A nanobody against the sulfurtransferase complex subunit TusB

The starting design is a 122-residue nanobody, modelled with its three CDR loops and part of its framework against TusB from Oceanospirillaceae. All structures and binding outcomes here come from computation, and none has been measured.

Target sequence: MSLHTLNKAPSGSSAIQDCLSALQAGDALLLIEDGVYAALDAYSPLFQHAESLAVDCYVLSADTDARGLSTLNPLFKAATYSTFVELSCQHHPVVSWA

Starting nanobody: QVQLAESGGGLVQAGGSLRLSCAASGRTIRIYAMGWFRQAPGKERDFVAGIGWSTGTTYYADSVKGRFTITRDNYKNTLYLQMDSLKPEDTAVYYCKGLAYDYVTGYNDYVWGQGTLVTVSS

The predicted pose of the binder on its target:
């Protein structure tokens, strides 16, 4: 079961589409850097399949705080760097989508 | 605090049926019940079936497709798994998974039930 990290915003990149198409049940998704913009409510329709796969979805709070983001899609649990380390230990492989 | 409780497990002969329920309890703010997983002895927890809370879209593991049906009653905040044509390999502890959301504070967390044992005898 894989950990997927995404660091590109939904606009201007195909990385999110590639990432979402590769998700499998039991995988985890972590949004980092500019990828945290995907957690805004405007983008919630993109995650309907991830919901039905019961994928664990996270967003790095350091990156949302840095961008002033609040009121996010409830699918995404706030994560710390400690959370990221734990997820990386629990999942193999770790796949980066840039 | 939000809690999930599974029920409906038991012993059944191959070819039989069971219906599992997963109910939220405690001081519930909102739960988005998401799906069912199972864990056989000595194995990792496997996905069984999921349901999206926004559209009700369902997804099934290949091993259960056509035999199991996931449904959700949003009014009762309860998730169901109808299991038909049961096989010995379906023997496992079945777990419900959900997303707890406190709309007052914005806090969310993934939550698991305690599990219910299903035993399918040949």
């Amino acid at each position: 079961m894989s950990l997927h990290t995404l660091n590109k915003a939904p606009s201007g990149s195909s990385a999110i589409q590639d990432c979402l198409s590769a998700l499998q049940a039991g995988d985890a998704l972590l949004l980092i850097e500019d990828g945290v913009y995907a957690a805004l409510d405007a983008y919630s329709p993109l995650f309907q399949h991830a919901e039905s796969l019961a994928v664990d979805c996270y967003v790095l709070s350091a990156d949302t705080d840095a961008r002033g983001l609040s009121t996010l899609n409830p699918l995404f649990k706030a994560a710390t760097y400690s959370t990221f380390v734990e997820l990386s230990c629990q999942h193999h492989p770790v796949v980066s989508w840039a | 605090q939000v809690q999930l409780a599974e029920s409906g497990g038991g012993l059944v002969q191959a070819g039989g049926s069971l219906r599992l329920s997963c109910a939220a309890s405690g001081r519930t703010i909102r739960i988005y019940a998401m799906g069912w997983f199972r864990q056989a002895p000595g194995k990792e927890r496997d996905f069984v079936a999921g349901i999206g809370w926004s559209t009700g879209t369902t997804y099934y593991a290949d091993s259960v497709k056509g035999r199991f049906t996931i449904t959700r009653d949003n009014y009762k905040n309860t998730l169901y798994l109808q299991m038909d044509s049961l096989k010995p390999e379906d023997t496992a502890v079945y777990y419900c998974k959900g997303l707890a959301y406190d709309y007052v504070t914005g806090y969310n967390d993934y939550v698991w039930g305690q599990g219910t044992l299903v035993t399918v005898s040949s």

Numbering runs sequentially along each chain, not by an antibody scheme. CDR2 lies along the target helix from Gln48 to Leu53, while framework residues Phe37 and Phe47 rest on the target's Ala54. CDR3 reaches the target's Pro74 loop and the strand residues Asp56 and Lys77. Every replacement is in the nanobody, and each mutant is built from and compared with the reference, the best design so far.

1. What happens with alanine in place of Leu99 and phenylalanine in place of Tyr110? Predicted affinity decreases sharply. In CDR3, Leu99 only grazes the target, whereas Tyr110 packs against the target's Asp56 and Lys77 and hydrogen-bonds to its backbone at Cys57 and Leu75. The mutant has no reliable pose, and neither replacement can be blamed alone.

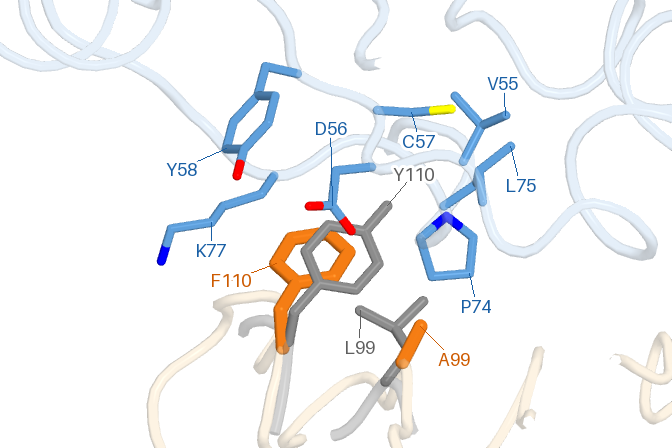
Ala99 and Phe110 laid onto the reference pose near the target's Asp56, Leu75 and Lys77, with old side chains gray, new ones orange and target residues blue. Throughout, dashed lines are the polar contacts of just the one model drawn; the text follows the consensus of the predictions, so the two can differ.

2. How does leucine in place of Tyr32 fare, with proline in place of Lys97 and isoleucine in place of Leu99? The modelled interaction gets much weaker, with no clear placement. Of the three, only Lys97 has firm contacts: a salt bridge to the target's Asp56 and a hydrogen bond to its Ala54 backbone. Proline can supply neither, which may contribute.

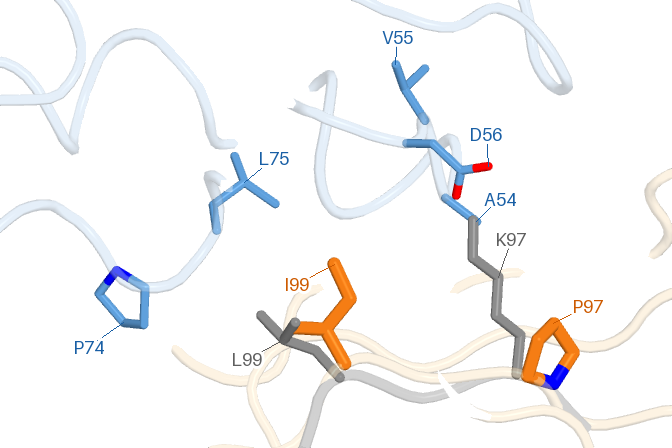
Pro97 and Ile99 laid onto the reference pose near the target's Ala54, Asp56 and Leu75.

3. What about tryptophan in place of Leu99 and methionine in place of Tyr101? This mutant is far less likely to bind, by the model, and its pose is uncertain. Both positions face the target's Pro74. Added bulk at 99 or the loss of Tyr101's ring against that proline could be responsible.

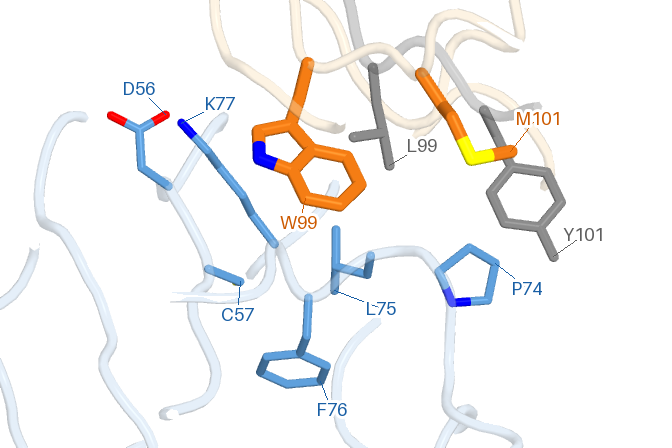
Trp99 and Met101 near the target's Pro74 and Leu75.

4. What does lysine in place of Tyr110 do? It is predicted to be severely damaging, and no dependable pose emerges. A flat ring lying on the target's Asp56 and Lys77 becomes a flexible, positive chain. A possible charge pairing with Asp56 apparently cannot make up for that packing.

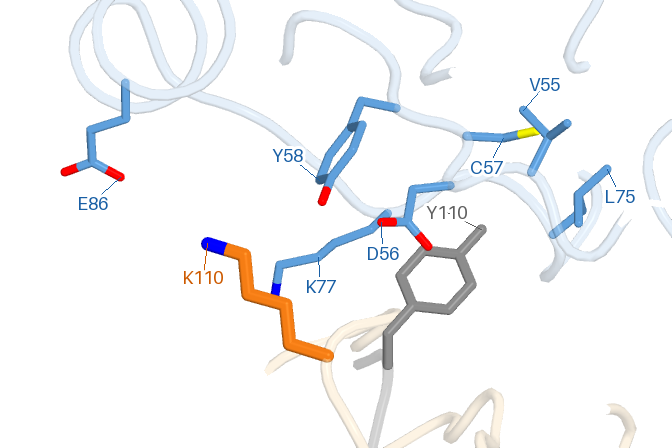
Lys110 laid onto the reference pose near the target's Asp56 and Lys77.

5. What follows from tryptophan in place of Tyr107 and glycine in place of Tyr110? Predicted affinity decreases greatly, and the complex is unresolved. Tyr107 has no lasting target contact, so stripping the side chain from 110 is the likelier cause, though the two are not separated.

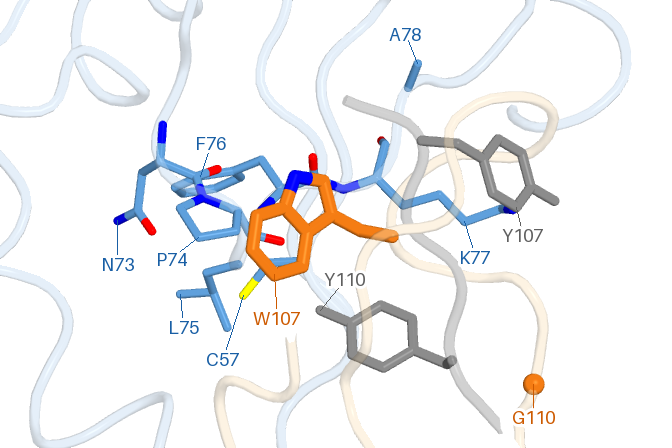
Trp107 and Gly110 laid onto the reference pose near the target's Pro74, Leu75 and Lys77.

6. How does glutamate in place of Tyr110 compare? The modelled interaction gets far weaker, without a settled pose. Glutamate could pair with the target's Lys77 but would also neighbour its Asp56. With either charge costly, this position seems to need the ring's packing.

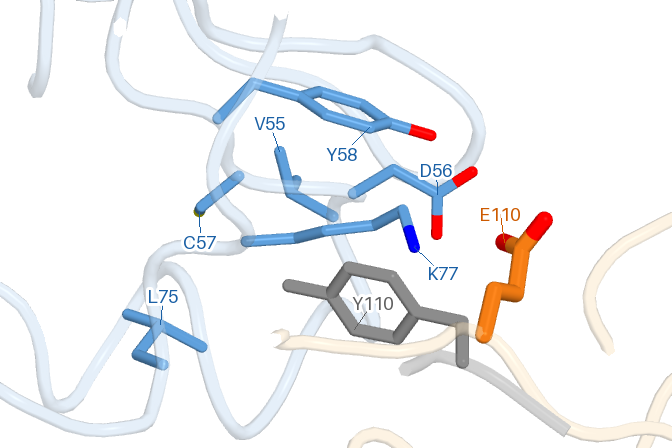
Glu110 laid onto the reference pose near the target's Asp56 and Lys77.

7. What comes of serine in place of Tyr32, tyrosine in place of Gly50 and glutamate in place of Ile51? The set is predicted to be highly damaging, leaving the placement uncertain. Tyr32 has no steady contact, while Gly50 and Ile51 in CDR2 skim the target helix at Ser52. A large ring may not fit there, and the new acid may clash with the target's Glu51.

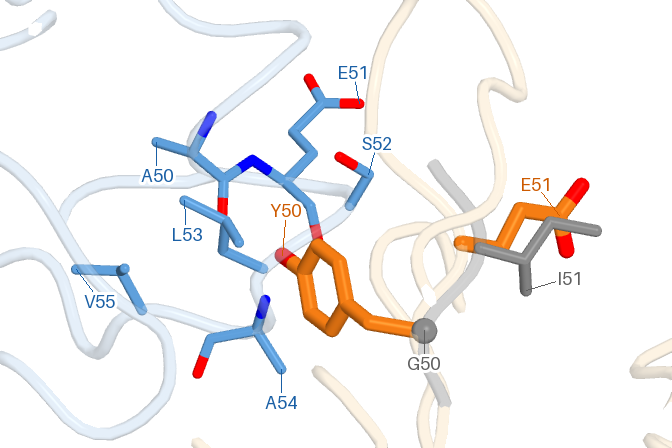
Tyr50 and Glu51 laid onto the reference pose near the target's Glu51, Ser52 and Leu53.

8. What does tyrosine in place of Trp53 do? Predicted affinity increases, and this mutant becomes the reference. Both CDR2 residues make a backbone hydrogen bond to the target's Glu51 and pack against its Glu51 and Leu75. The smaller ring may fit more easily, but the unchanged contacts do not explain the gain.

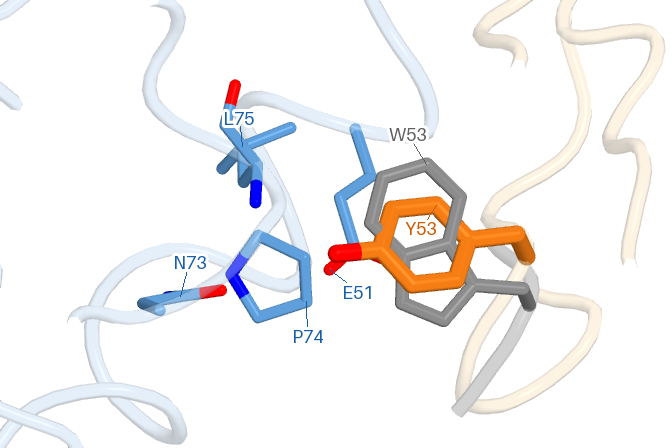
Tyr53 near the target's Glu51 and Leu75.

9. What about phenylalanine in place of Tyr53, tyrosine in place of Lys97 and serine in place of Asp109? The mutant is much less likely to bind, by the model, and has no trustworthy pose. Lys97 and Asp109 form salt bridges with the target's Asp56 and Lys77 respectively. Removing both plausibly matters more than the lost hydroxyl at 53.

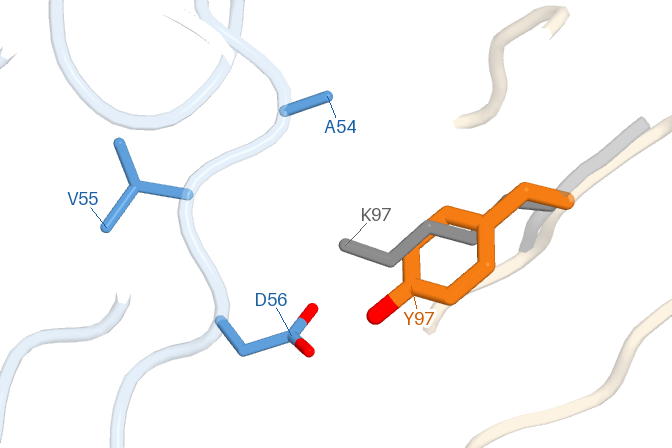
Tyr97 laid onto the reference pose near the target's Ala54 and Asp56.

10. How does asparagine in place of Ser54 fare? The modelled interaction gets weaker, and the pose becomes uncertain. Ser54 in CDR2 hydrogen-bonds to the target's Glu51 through both backbone and side chain. In this reference, the longer amide may be unable to keep that geometry.

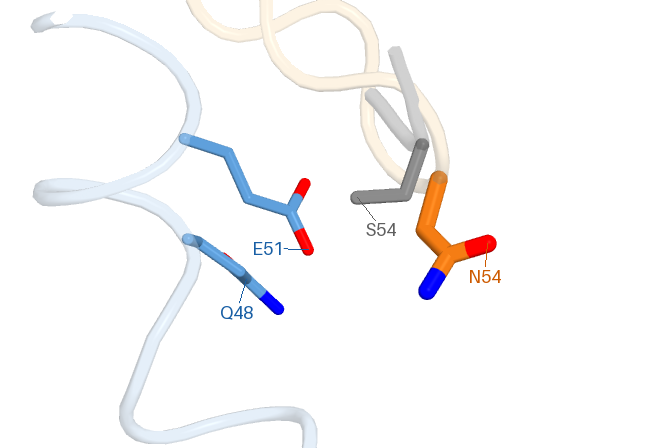
Asn54 near the target's Gln48 and Glu51.

11. What does lysine in place of Tyr110 do now that Tyr53 is present? Predicted affinity again decreases steeply, with no reliable placement. The ring's packing on the target's Asp56 and Lys77 appears just as necessary as before.

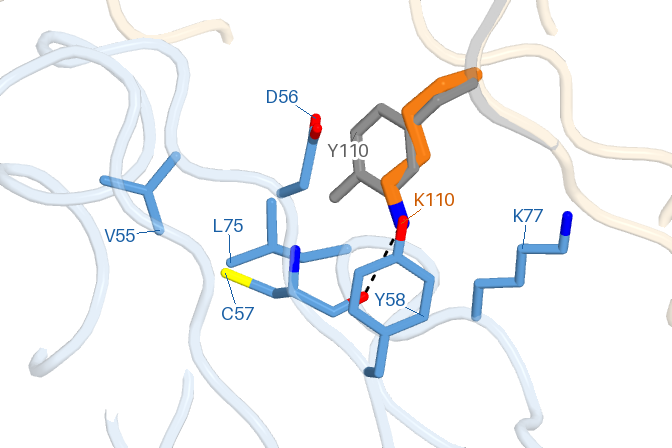
Lys110 near the target's Asp56, Tyr58 and Lys77.

12. What happens with proline in place of Met34, asparagine in place of Ser54 and serine in place of Val104? The modelled interaction gets much stronger, and all three enter the reference. Pro34, like the methionine, only brushes the target's Glu51, and neither Asn54 nor Ser104 holds a steady contact. The bonds from position 54 vanish, but the nanobody's Ala33 gains packing and a backbone hydrogen bond with Glu51. Proline may shape CDR1 to allow this, though no mutant isolates it. Asn54 was unfavorable alone, so its surroundings matter.

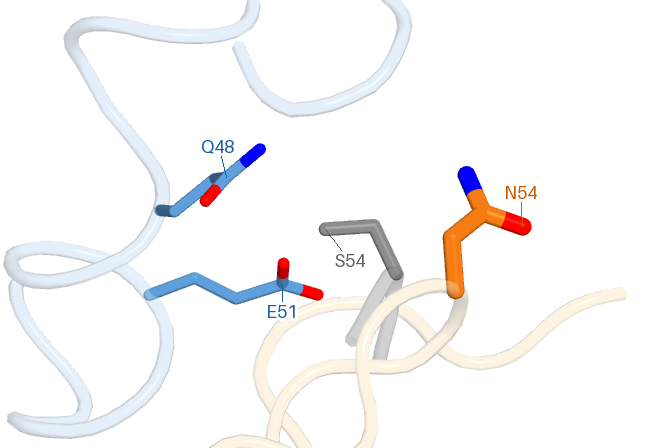
Asn54 beside the target's Gln48 and Glu51.

13. What follows from arginine in place of Gly50 and asparagine in place of Gly52? The pair is predicted to be very damaging, and the model cannot place the nanobody with confidence. These glycines lightly touch the target's Ser52 and Glu51. Side chains here may crowd the helix or distort CDR2.

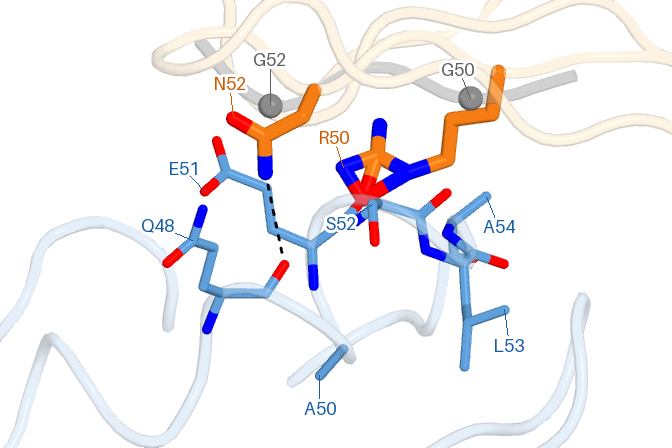
Arg50 and Asn52 near the target's Glu51 and Ser52.

14. How does phenylalanine in place of Tyr101 fare, with glutamate in place of Asp109? Predicted affinity decreases sharply, and the pose is in doubt. Tyr101 rests on the target's Pro74, and Asp109 pairs with its Lys77. Ring and charge are both retained, so the hydroxyl or the acid's exact reach may matter.

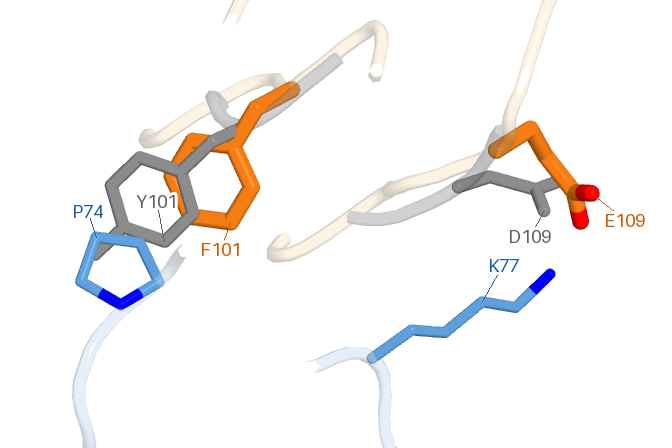
Phe101 and Glu109 near the target's Pro74 and Lys77.

15. What about aspartate in place of Tyr59 and phenylalanine in place of Tyr110? The pair is predicted to be advantageous and joins the reference. Tyr59 in CDR2 packs against the target's His49, Ser52 and Leu53, whereas Asp59 hydrogen-bonds to the first two and still packs on the last two. Phe110 gives up the hydrogen bond to the target's Cys57 backbone but keeps packing on its Asp56, Tyr58 and Lys77. The new polar bonds may drive the gain, although neither replacement is tested alone. Phe110 also appeared in the first mutant, so its effect seems to depend on what accompanies it.

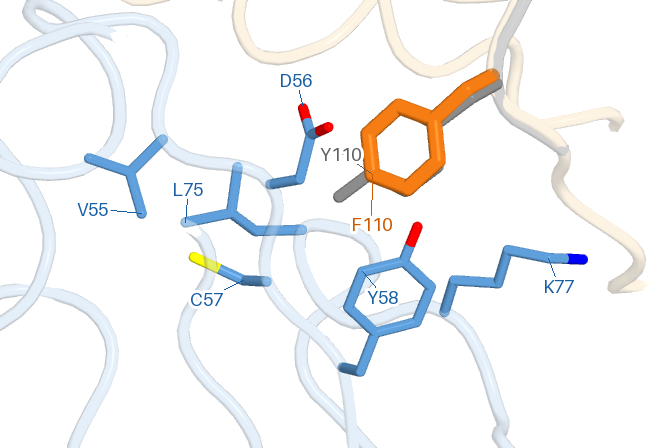
Phe110 near the target's Asp56, Tyr58 and Lys77.

16. What comes of isoleucine in place of Pro34 and serine in place of Gly50? The modelled interaction gets far weaker, with no convincing pose. Both original residues only skim the target helix, so lost contacts explain little. CDR1 may lose a useful shape, or even serine may be too large at 50.

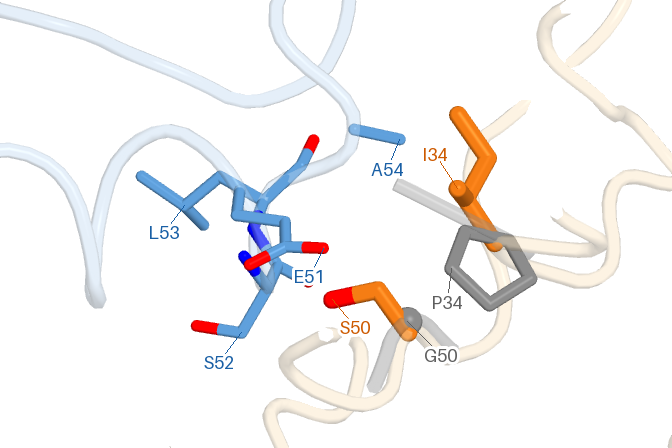
Ile34 and Ser50 laid onto the reference pose near the target's Glu51 and Ser52.

17. What does tryptophan in place of Phe110 do? It is predicted to be strongly damaging. Trp110 still packs on the target's Asp56 and Tyr58 and adds a hydrogen bond to Tyr58, but it loses the packing on Lys77. The double ring apparently suits this spot less well than a single one.

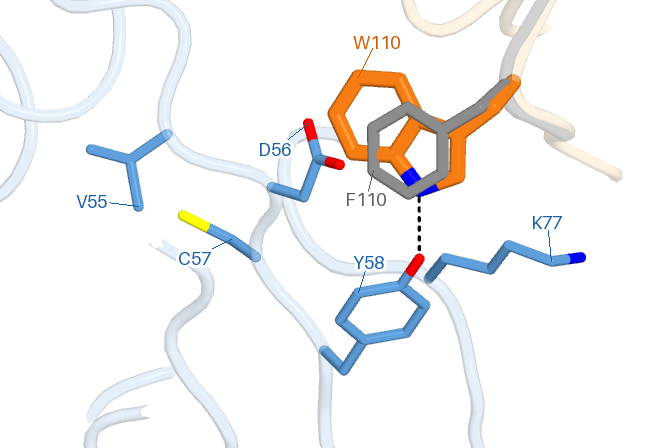
Trp110 near the target's Asp56, Tyr58 and Lys77.

18. What happens with aspartate in place of both Gly52 and Lys97? The mutant is far less likely to bind, by the model, and its placement is unclear. One acid lands near the target's Glu51, and the other replaces the salt-bridge partner of its Asp56. Repulsion at either site could contribute.

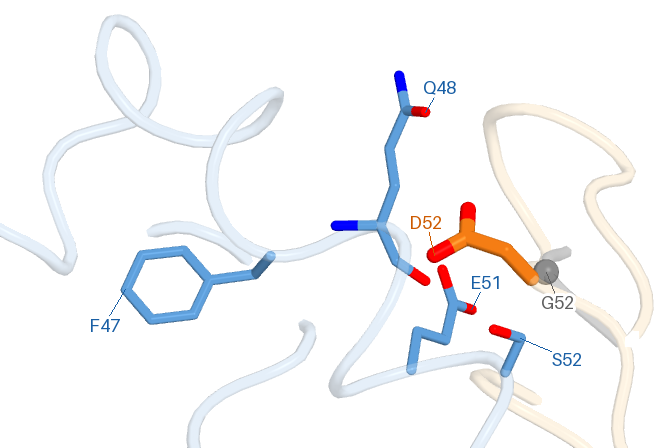
Asp52 laid onto the reference pose near the target's Glu51 and Ser52.

The best design overall is mutant 15, carrying Pro34, Tyr53, Asn54, Asp59, Ser104 and Phe110. Its predicted affinity is far above that of the start, and its interface is modelled with confidence.

Final nanobody: QVQLAESGGGLVQAGGSLRLSCAASGRTIRIYAPGWFRQAPGKERDFVAGIGYNTGTTDYADSVKGRFTITRDNYKNTLYLQMDSLKPEDTAVYYCKGLAYDYSTGYNDFVWGQGTLVTVSS

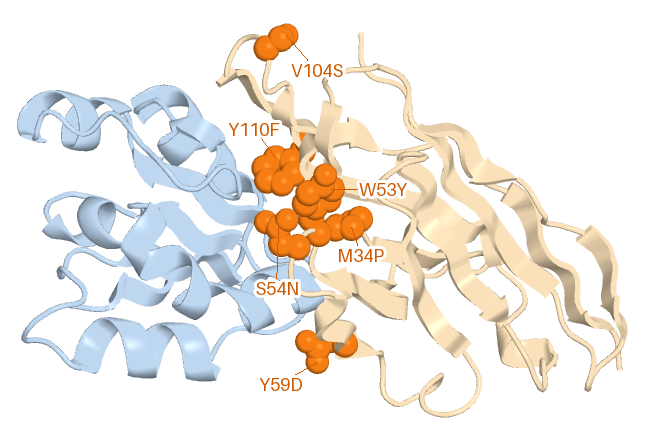
The final complex, with the target pale blue, the nanobody pale orange and side chains that differ from the start as orange spheres.

On the strand side of this target, the predictions favor a single aromatic ring at nanobody position 110, lying across the target's Asp56, Tyr58 and Lys77. Lys97 and Asp109 supply matching charges for Asp56 and Lys77. The target's loop from Pro74 to Phe76 takes packing from the nanobody's Tyr32, Leu99 and Tyr101, and hydrogen bonds to its backbone from Asn108.

Along the helix, the predictions favor backbone hydrogen bonds from Ala33 and Tyr53 to the target's Glu51, in a design with proline at 34, and a short acid at 59 for the target's His49 and Ser52. Framework residues Phe37 and Phe47 provide hydrophobic cover for the target's Ala54.

The clearest things to avoid are a charge or tryptophan at 110. Mutants that alter Gly50, Gly52, Lys97, Leu99, Tyr101 or Asp109 also fare poorly in the model, though each carries other replacements that may share the blame.